# Reviewing a nanobody against an actinomycete response regulator

Target, a two-component system response regulator from Actinomycetes, possibly a single domain: MEAVSRRAAARATPPPTVVEIGDVRIDIQARQVHAGDELIPLTSKEFDVLAVLAVRHGAAVSRQQLMDEVWGDAYLAISRSLDVHVAQLRAKLRRPGLLTTIRNFGYRLGG

Starting nanobody (VHH): DVQLQASGGGSVQAGGSLRLSCVASQNISIFDSLGWYRQVPGSQRERVALIVLGFILYAGSVEGRFTISRDNAKNSIYLQMNNLKPEDSAVYYCRAAGSGSYWGQGTQVTVSS

In silico complex, binder last:
């Protein structure tokens, strides 16, 4: 008889909570990001943008999808707000090549 | 097309709990983004909680108080809302997205102090 042990809720794999790209570690659950050993303070919206990209790391994410998943209001798609947040992420993370602009489409984290 | 029906809203006092349900007319496993949004009249719609490709994302304002879940057998998405605050008062909408994007009609949550 196989020991179906009581790892509590252990019959289900818990959802993934961390994305790592190079030396950048994004803890979705804790809402924290480290670049190397440094904890990088982000605003709530900066973190939300990073998280939406991180769950799809390596894939291009459209501007519309980012606006929907971060702000929820596609008609307030003042693209400027998204672009400002990406610029702030680039400035704070200081990892060239980590965030890629996909011309006329959106952004990608990693890849 | 996909129909989404949200329910479970209501009025509660601050500190209380509510559980929202959203039932889809077809298999929710085909969507890569499932979640809840909320809107106060005159304001921008806010993302509250998402299940995206196995990850769970929460708005910072609800972290630790709200729990999103799904039941594929029932084609349903849930939002357990604990320790409710007046600022949680809004119309809550469920959303399912993949190749297309589909919204539920909304359910009102009112939290009084």
């Amino acid at each position: 008889m196989e020991a179906v042990s009581r790892r509590a809720a252990a019959r289900a794999t818990p959802p993934p909570t961390v994305v790592e790209i190079g030396d950048v570690r994004i803890d979705i659950q804790a809402r924290q990001v480290h670049a190397g050993d440094e904890l990088i303070p982000l605003t709530s919206k900066e973190f939300d943008v990073l998280a939406v990209l991180a769950v799809r790391h390596g894939a291009a994410v459209s501007r519309q999808q980012l606006m929907d998943e971060v702000w929820g209001d596609a008609y307030l798609a003042i693209s400027r707000s998204l672009d400002v947040h990406v610029a702030q992420l680039r400035a704070k993370l200081r990892r060239p090549g980590l965030l890629t602009t996909i011309r006329n489409f959106g952004y990608r984290l990693g890849g | 097309d996909v129909q989404l029906q949200a329910s479970g809203g209501g009025s509660v006092q601050a500190g209380g709990s509510l559980r929202l349900s959203c039932v889809a007319s077809q298999n929710i496993s085909i969507f890569d983004s499932l979640g809840w949004y909320r809107q106060v009249p005159g304001s921008q719609r806010e993302r509250v909680a998402l299940i995206v490709l196995g990850f769970i994302l929460y708005a910072g304002s609800v972290e630790g108080r709200f729990t999103i879940s799904r039941d594929n057998a029932k084609n349903s998405i849930y939002l357990q809302m604990n320790n409710l605050k007046p600022e949680d008062s809004a119309v809550y909408y469920c959303r399912a997205a993949g190749s297309g994007s589909y919204w539920g009609q909304g359910t009102q949550v009112t939290v009084s102090s």

The site combined a hydrophobic patch around target Ile28, Ala51 and Val55 with a charged area including target Asp48, Arg56, Asp68 and Glu69. The binder's CDR2 loop covered the patch, while CDR1, CDR3 and framework residues met the acidic side chains and the loop at target Gly72 and Asp73. Numbering is sequential along each chain and follows no antibody scheme.

All structures and effects on binding here were computed, so they are plausible estimates rather than measurements. Each trial was built on and compared with the best design so far, called the reference.

## Trial 1: p.Ser33Val, p.Leu53Arg and p.Gly54Arg

These three swaps were strongly disfavored by the calculation. Binder Ser33 in CDR1 had hydrogen-bonded to target Glu69, while in CDR2 Leu53 had grazed target Val55 and Arg56, and Gly54 target Pro15 and Pro16. The variant could not be placed reliably. Losing the hydroxyl or adding positive charge near target Arg56 may have hurt, but the effects were inseparable.

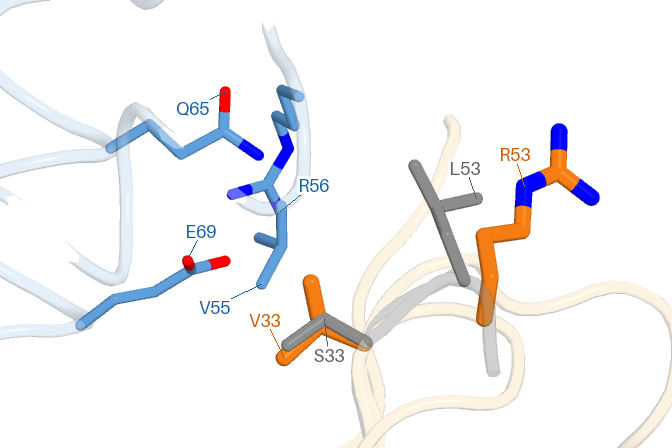
Binder p.Ser33Val and p.Leu53Arg overlaid on the earlier pose, with old side chains gray, new ones orange and target Val55, Arg56, Gln65 and Glu69 blue. Each close-up shows one of several predicted models, with close polar atoms joined by dashes; only those that persist from model to model count as bonds in the text.

## Trial 2: p.Ser33Asp

With aspartate at position 33, the design was expected to be a much weaker binder. Serine had donated a hydrogen bond to target Glu69, which a carboxylate cannot do. No dependable pose emerged, perhaps also because the two acids repelled each other.

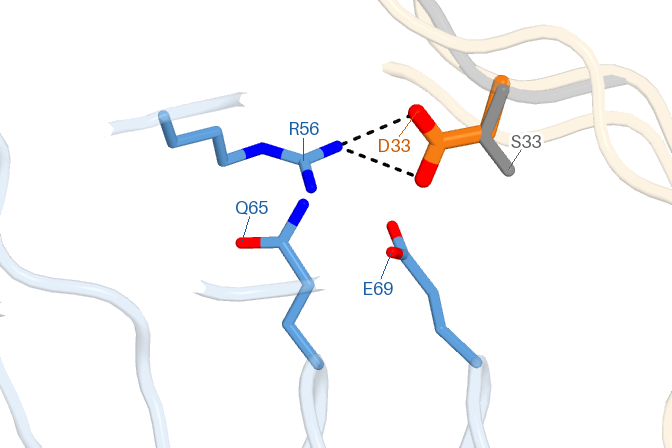
Binder p.Ser33Asp beside target Arg56, Gln65 and Glu69.

## Trial 3: p.Leu50Arg

The modelled interface deteriorated sharply when arginine replaced Leu50 in CDR2. The leucine had rested against target Glu69, so a positive charge might have looked complementary, yet the variant's placement was uncertain. The position may have needed leucine's compact, nonpolar shape more than a charge partner.

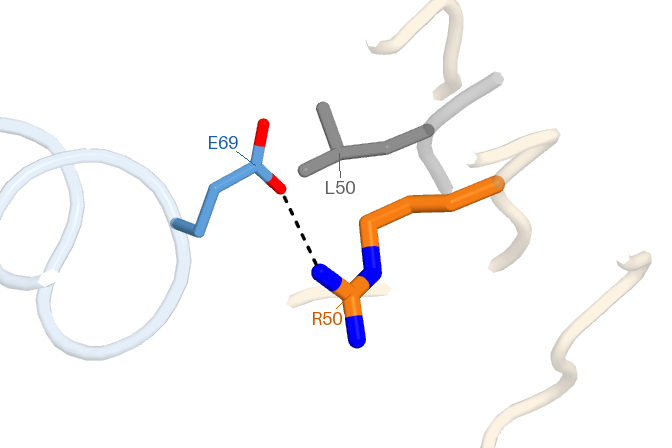
Binder p.Leu50Arg beside target Glu69.

## Trial 4: p.Ser33Pro, p.Leu57Met and p.Tyr58His

The calculation heavily disfavored this combination. In the reference, binder Ser33 bonded to target Glu69, CDR2 Leu57 lay against target Ile28 and Ala51, and the backbone of neighboring Tyr58 hydrogen-bonded to target Arg31. Proline could have distorted CDR1, but with several swaps and no trustworthy pose, the cause stayed open.

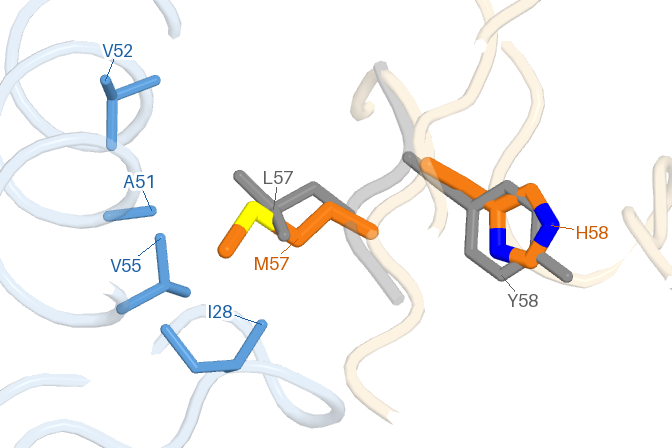
Binder p.Leu57Met and p.Tyr58His overlaid on the earlier pose, with target Ile28, Ala51, Val52 and Val55.

## Trial 5: p.Val52His

Histidine at CDR2 position 52 made for a much weaker predicted binder. Binder Val52 had made a hydrophobic contact with target Val55, and the variant found no convincing position. A larger, more polar ring probably fitted poorly where an aliphatic side chain had sat.

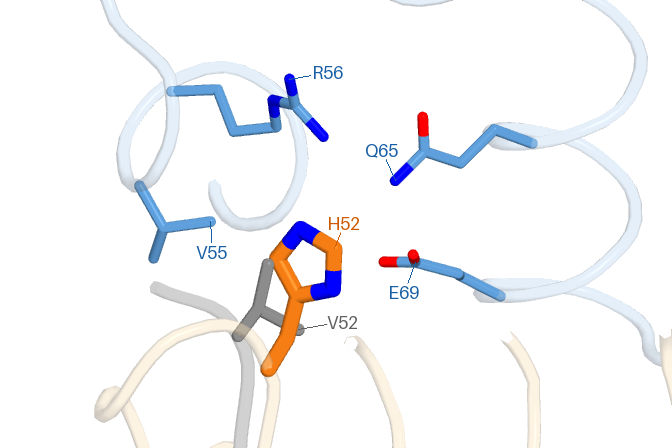
Binder p.Val52His among target Val55, Arg56, Gln65 and Glu69.

## Trial 6: p.Tyr58Met

Methionine at CDR2 position 58 was favored by the calculation and entered the reference. Both old and new residues hydrogen-bonded to target Arg31 through the binder's backbone, an interaction that needs no aromatic ring. That unchanged contact did not explain the gain.

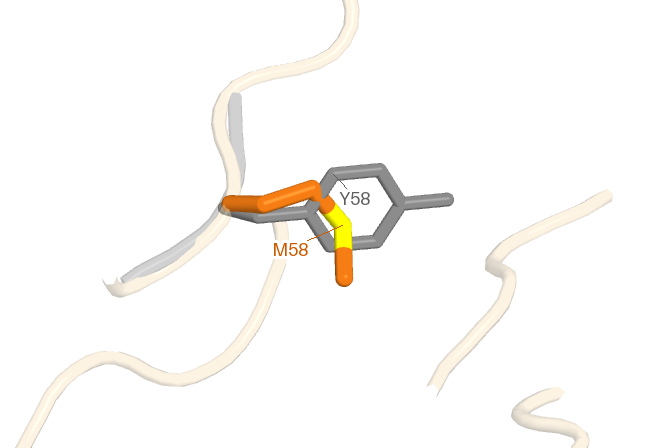
Binder p.Tyr58Met, with no target residue near enough to draw.

## Trial 7: p.Asp32Glu

The modelled interface improved with glutamate at CDR1 position 32, and the swap was carried forward alongside Met58. Aspartate had made no lasting contact, whereas glutamate formed a salt bridge with target Arg56 and a hydrogen bond to target Gln65. Its extra methylene presumably supplied the reach. This apparently outweighed approaching the like charge of target Glu69 and losing binder Ser33's hydrogen bond to that residue.

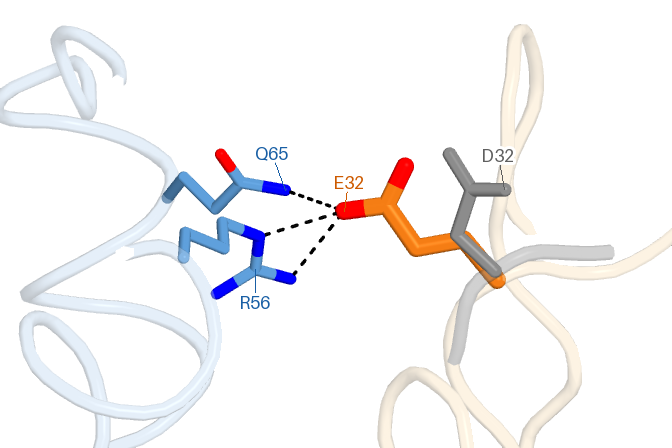
Binder p.Asp32Glu with target Arg56 and Gln65.

## Trial 8: p.Leu57Ser

Serine at position 57 was expected to weaken binding greatly. In this reference, binder Leu57 only brushed target Ile28, Ala51, Val52 and Val55, yet without it the complex could not be modelled with confidence. Such light contacts hardly explained the loss, though leucine may have shielded the patch or supported CDR2's shape.

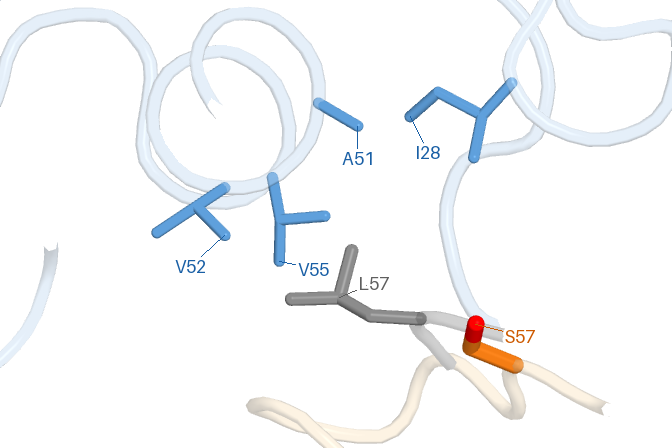
Binder p.Leu57Ser facing target Ile28, Ala51, Val52 and Val55.

## Trial 9: p.Leu50Glu, p.Gly54Tyr and p.Phe55Ile

Under these CDR2 swaps, the modelled interface deteriorated severely. Binder Leu50 had leaned on target Glu69, binder Gly54 had skimmed target Pro15 and Pro16, and binder Phe55 had covered target Pro16, Val19, Ile28 and Val55. No reliable arrangement remained. An acid facing target Glu69 and a ring replacing flexible glycine were both plausible liabilities, but neither was isolated.

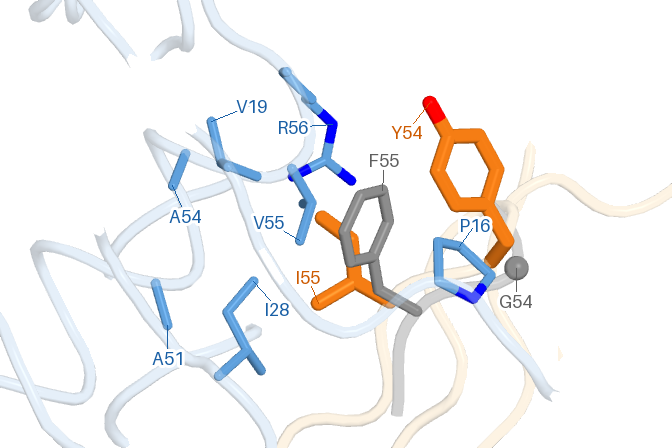
Binder p.Phe55Ile and p.Gly54Tyr overlaid on the earlier pose, near target Pro16, Val19, Ile28 and Val55.

## Trial 10: p.Ile56Gln

Glutamine at CDR2 position 56 left predicted binding about the same and was not kept. Like isoleucine, it lay against target Pro15, suggesting that this contact did not require a strongly hydrophobic residue. Binder Glu32 no longer sat close to target Glu69, with no evident net benefit.

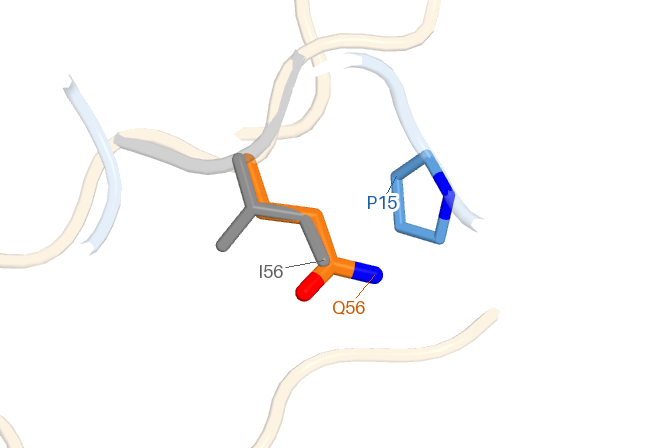
Binder p.Ile56Gln next to target Pro15.

## Trial 11: p.Val52Ile

The calculation neither favored nor disfavored isoleucine at position 52, so the reference stood. The longer side chain retained contact with target Val55 and reached target Glu69. Binder Ser33 regained its bond to that glutamate, while binder Glu32 was no longer near it. Binder Arg47 gained a backbone hydrogen bond with target Trp71 but approached positively charged target Lys45, and binder Met58 lost its bond to target Arg31. These changes may have cancelled out.

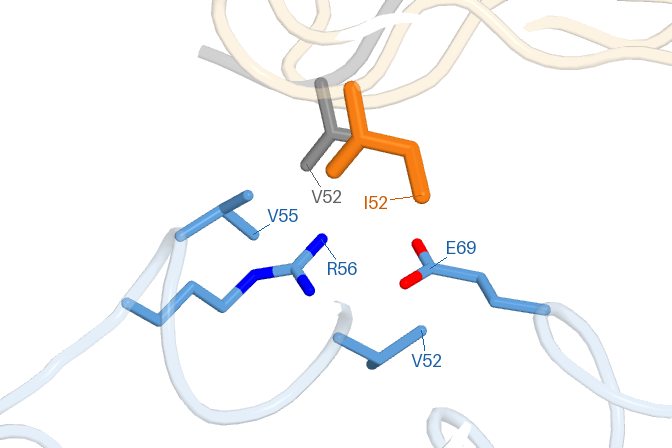
Binder p.Val52Ile among target Val52, Val55, Arg56 and Glu69.

## Trial 12: p.Leu53Ile, p.Phe55Ala and p.Arg95Lys

This variant was expected to be a stronger binder, and all three swaps joined the reference. Binder Ile53 settled against target Val55 and Arg56, which leucine had only grazed. Binder Ala55 gave up phenylalanine's broad hydrophobic contact and merely brushed target Ile28, Ala51 and Val55. In CDR3, Lys95 preserved the salt bridge to target Asp68 without arginine's additional packing.

The pose shifted, bringing binder Arg47 against target Val70, with a hydrogen bond to its backbone, and near target Lys45. Binder Glu32 lost its bond to target Gln65 and its proximity to target Glu69, and binder Val52 left target Val55. Removing the ring may have let the binder reseat, but no swap could be credited alone.

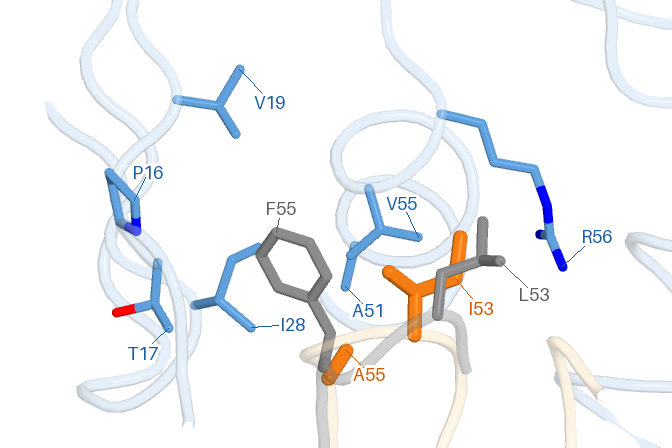
Binder p.Phe55Ala and p.Leu53Ile with target Pro16, Val19, Ile28, Ala51, Val55 and Arg56.

## Trial 13: p.Leu57His

Histidine at position 57 was strongly disfavored. In the shifted reference, binder Leu57 rested on target Asp48, but offering this acid a potential hydrogen-bond partner left the pose unresolved. Together with the serine result, this suggested a need for nonpolar bulk.

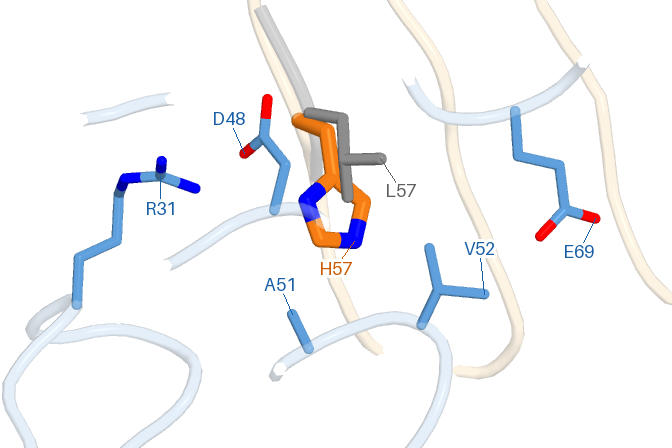
Binder p.Leu57His overlaid on the earlier pose, with target Arg31, Asp48, Ala51, Val52 and Glu69.

## Trial 14: p.Glu32Trp, p.Gly54Ile and p.Leu57Arg

A far weaker binder was predicted from these swaps. They removed the acid paired with target Arg56, enlarged a glycine lightly touching target Thr17, Ile28 and Val55, and replaced the leucine against target Asp48. Any of them could have contributed, and no credible pose showed whether the new arginine could pair with that aspartate.

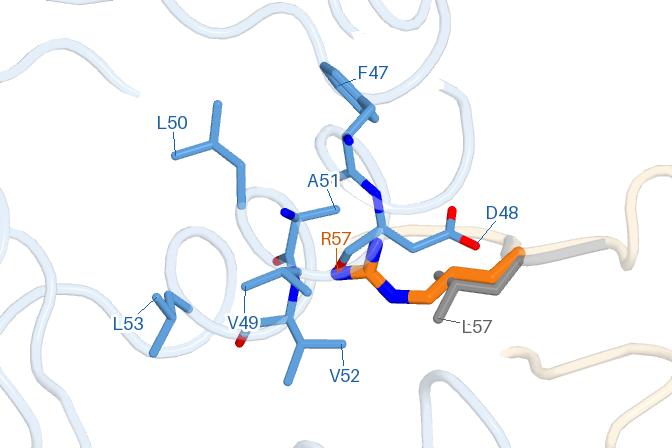
Binder p.Leu57Arg overlaid on the earlier pose, beside target residues Phe47 through Leu53.

## Trial 15: p.Glu32Pro

With proline at position 32, the modelled interface deteriorated greatly. The salt bridge to target Arg56 gave way to packing against target Val55 and Arg56, and the pose moved. Binder Ser33 gained hydrogen bonds to target Arg56 and Glu69, and binder Lys95 a salt bridge to the latter. However, binder Tyr37 left target Gly72, and binder Arg47 lost its packing against target Val70 and backbone bond with target Trp71. The new contacts apparently could not compensate.

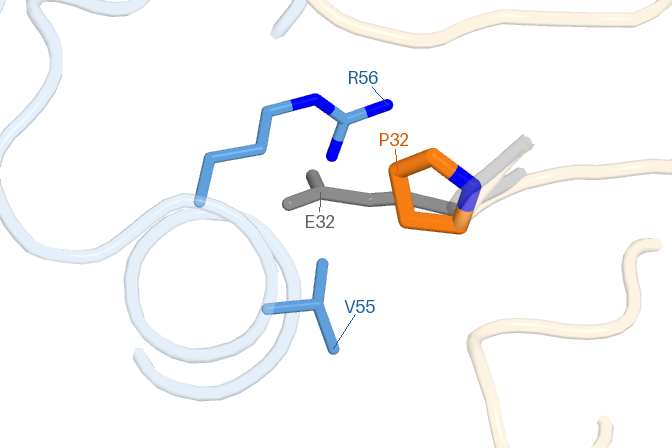
Binder p.Glu32Pro with target Val55 and Arg56, the old binder overlaid on the new pose.

## Trial 16: p.Glu32Arg

Reversing the charge at position 32 was heavily disfavored by the calculation. Glutamate had paired with target Arg56, whereas arginine would probably repel it. The variant had no well-defined pose in which to check that explanation.

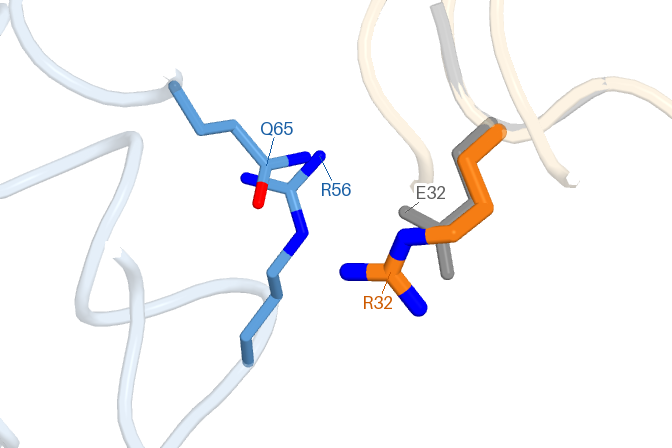
Binder p.Glu32Arg overlaid on the earlier pose, near target Arg56 and Gln65.

## Trial 17: p.Leu50Ala

Trimming Leu50 to alanine was expected to give a much weaker binder. Leucine's contact with target Glu69 vanished, and alanine found no consistent partner. As the pose shifted, binder Arg47 drew away from target Lys45 but lost hydrogen bonds to the backbone of target Val70 and Trp71, and binder Glu32 approached target Glu69. New bonds from binder Tyr37 to the target Glu69 backbone and from binder Met58 to target Arg31 seemed insufficient. Leucine's bulk probably helped seat the binder.

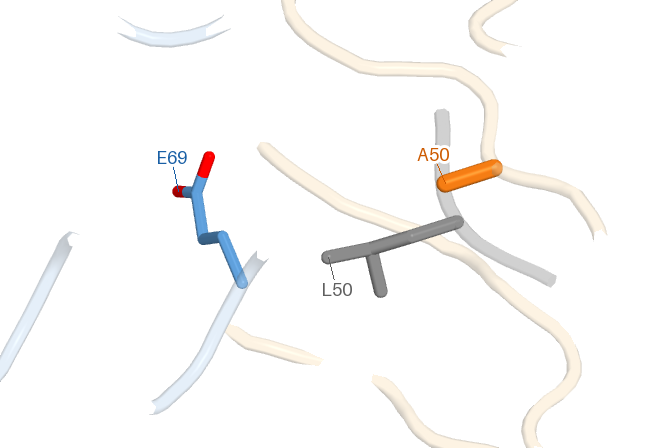
Binder p.Leu50Ala beside target Glu69.

## Trial 18: p.Ser33Gly

The modelled interface deteriorated steeply with glycine at position 33. Binder Ser33 had only glancing contact with target Glu69 in this reference, so contacts did little to explain why the variant's placement became unreliable. Glycine may have loosened CDR1 next to binder Glu32.

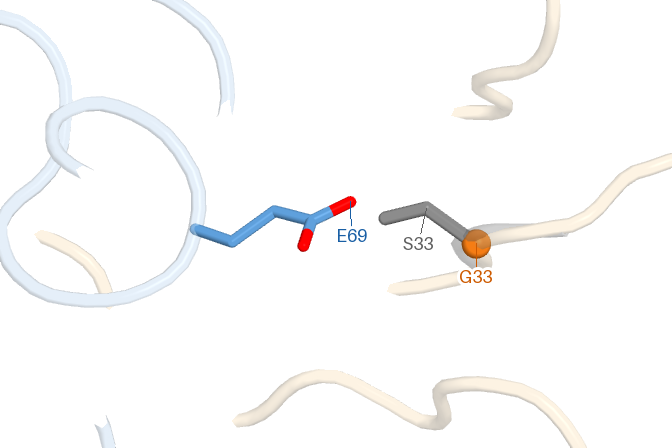
Binder p.Ser33Gly overlaid on the earlier pose, near target Glu69.

## The design with p.Asp32Glu, p.Leu53Ile, p.Phe55Ala, p.Tyr58Met and p.Arg95Lys

The best design came from trial 12. It was expected to be a far stronger binder than the start, and its interface was predicted with confidence.

Final sequence: DVQLQASGGGSVQAGGSLRLSCVASQNISIFESLGWYRQVPGSQRERVALIVIGAILMAGSVEGRFTISRDNAKNSIYLQMNNLKPEDSAVYYCKAAGSGSYWGQGTQVTVSS

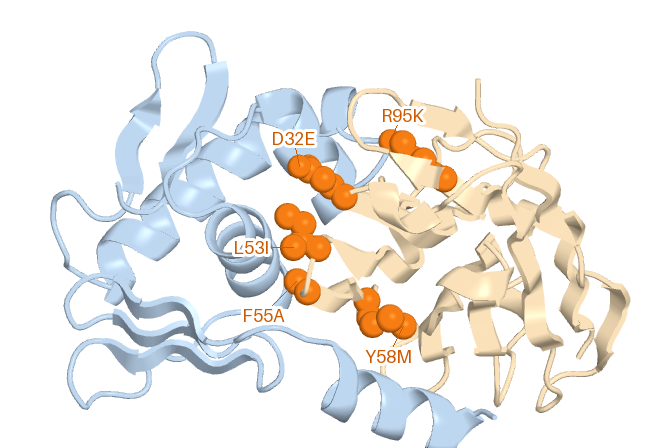
The whole final complex, with the target pale blue, the binder pale orange and side chains differing from the start as orange spheres.

## What this target wanted from a binder

The predictions favored complementary charges: binder Glu32 reaching target Arg56, and binder Arg45, Arg47 and Lys95 pairing with target Asp73, Asp48 and Asp68, respectively. Framework Tyr37, Gln44, Arg45 and Arg47 held the target stretch from Asp68 to Ala74, partly through its backbone, although no trial tested their replacement.

In CDR2, the favored design placed aliphatic side chains even against charged residues: binder Leu50 and Val52 on target Glu69, binder Ile53 on target Val55 and Arg56, and binder Leu57 on target Asp48. The binder tolerated isoleucine at 52 and glutamine at 56, and gained from methionine at 58. Alanine at 55 was favored only in combination.

The predictions argued against shrinking or charging binder Leu50, histidine at 52, polar residues at 57, proline or arginine at 32, and replacing Ser33. Larger residues at binder Gly54 appeared only in disfavored combinations, so keeping glycine there was the cautious choice.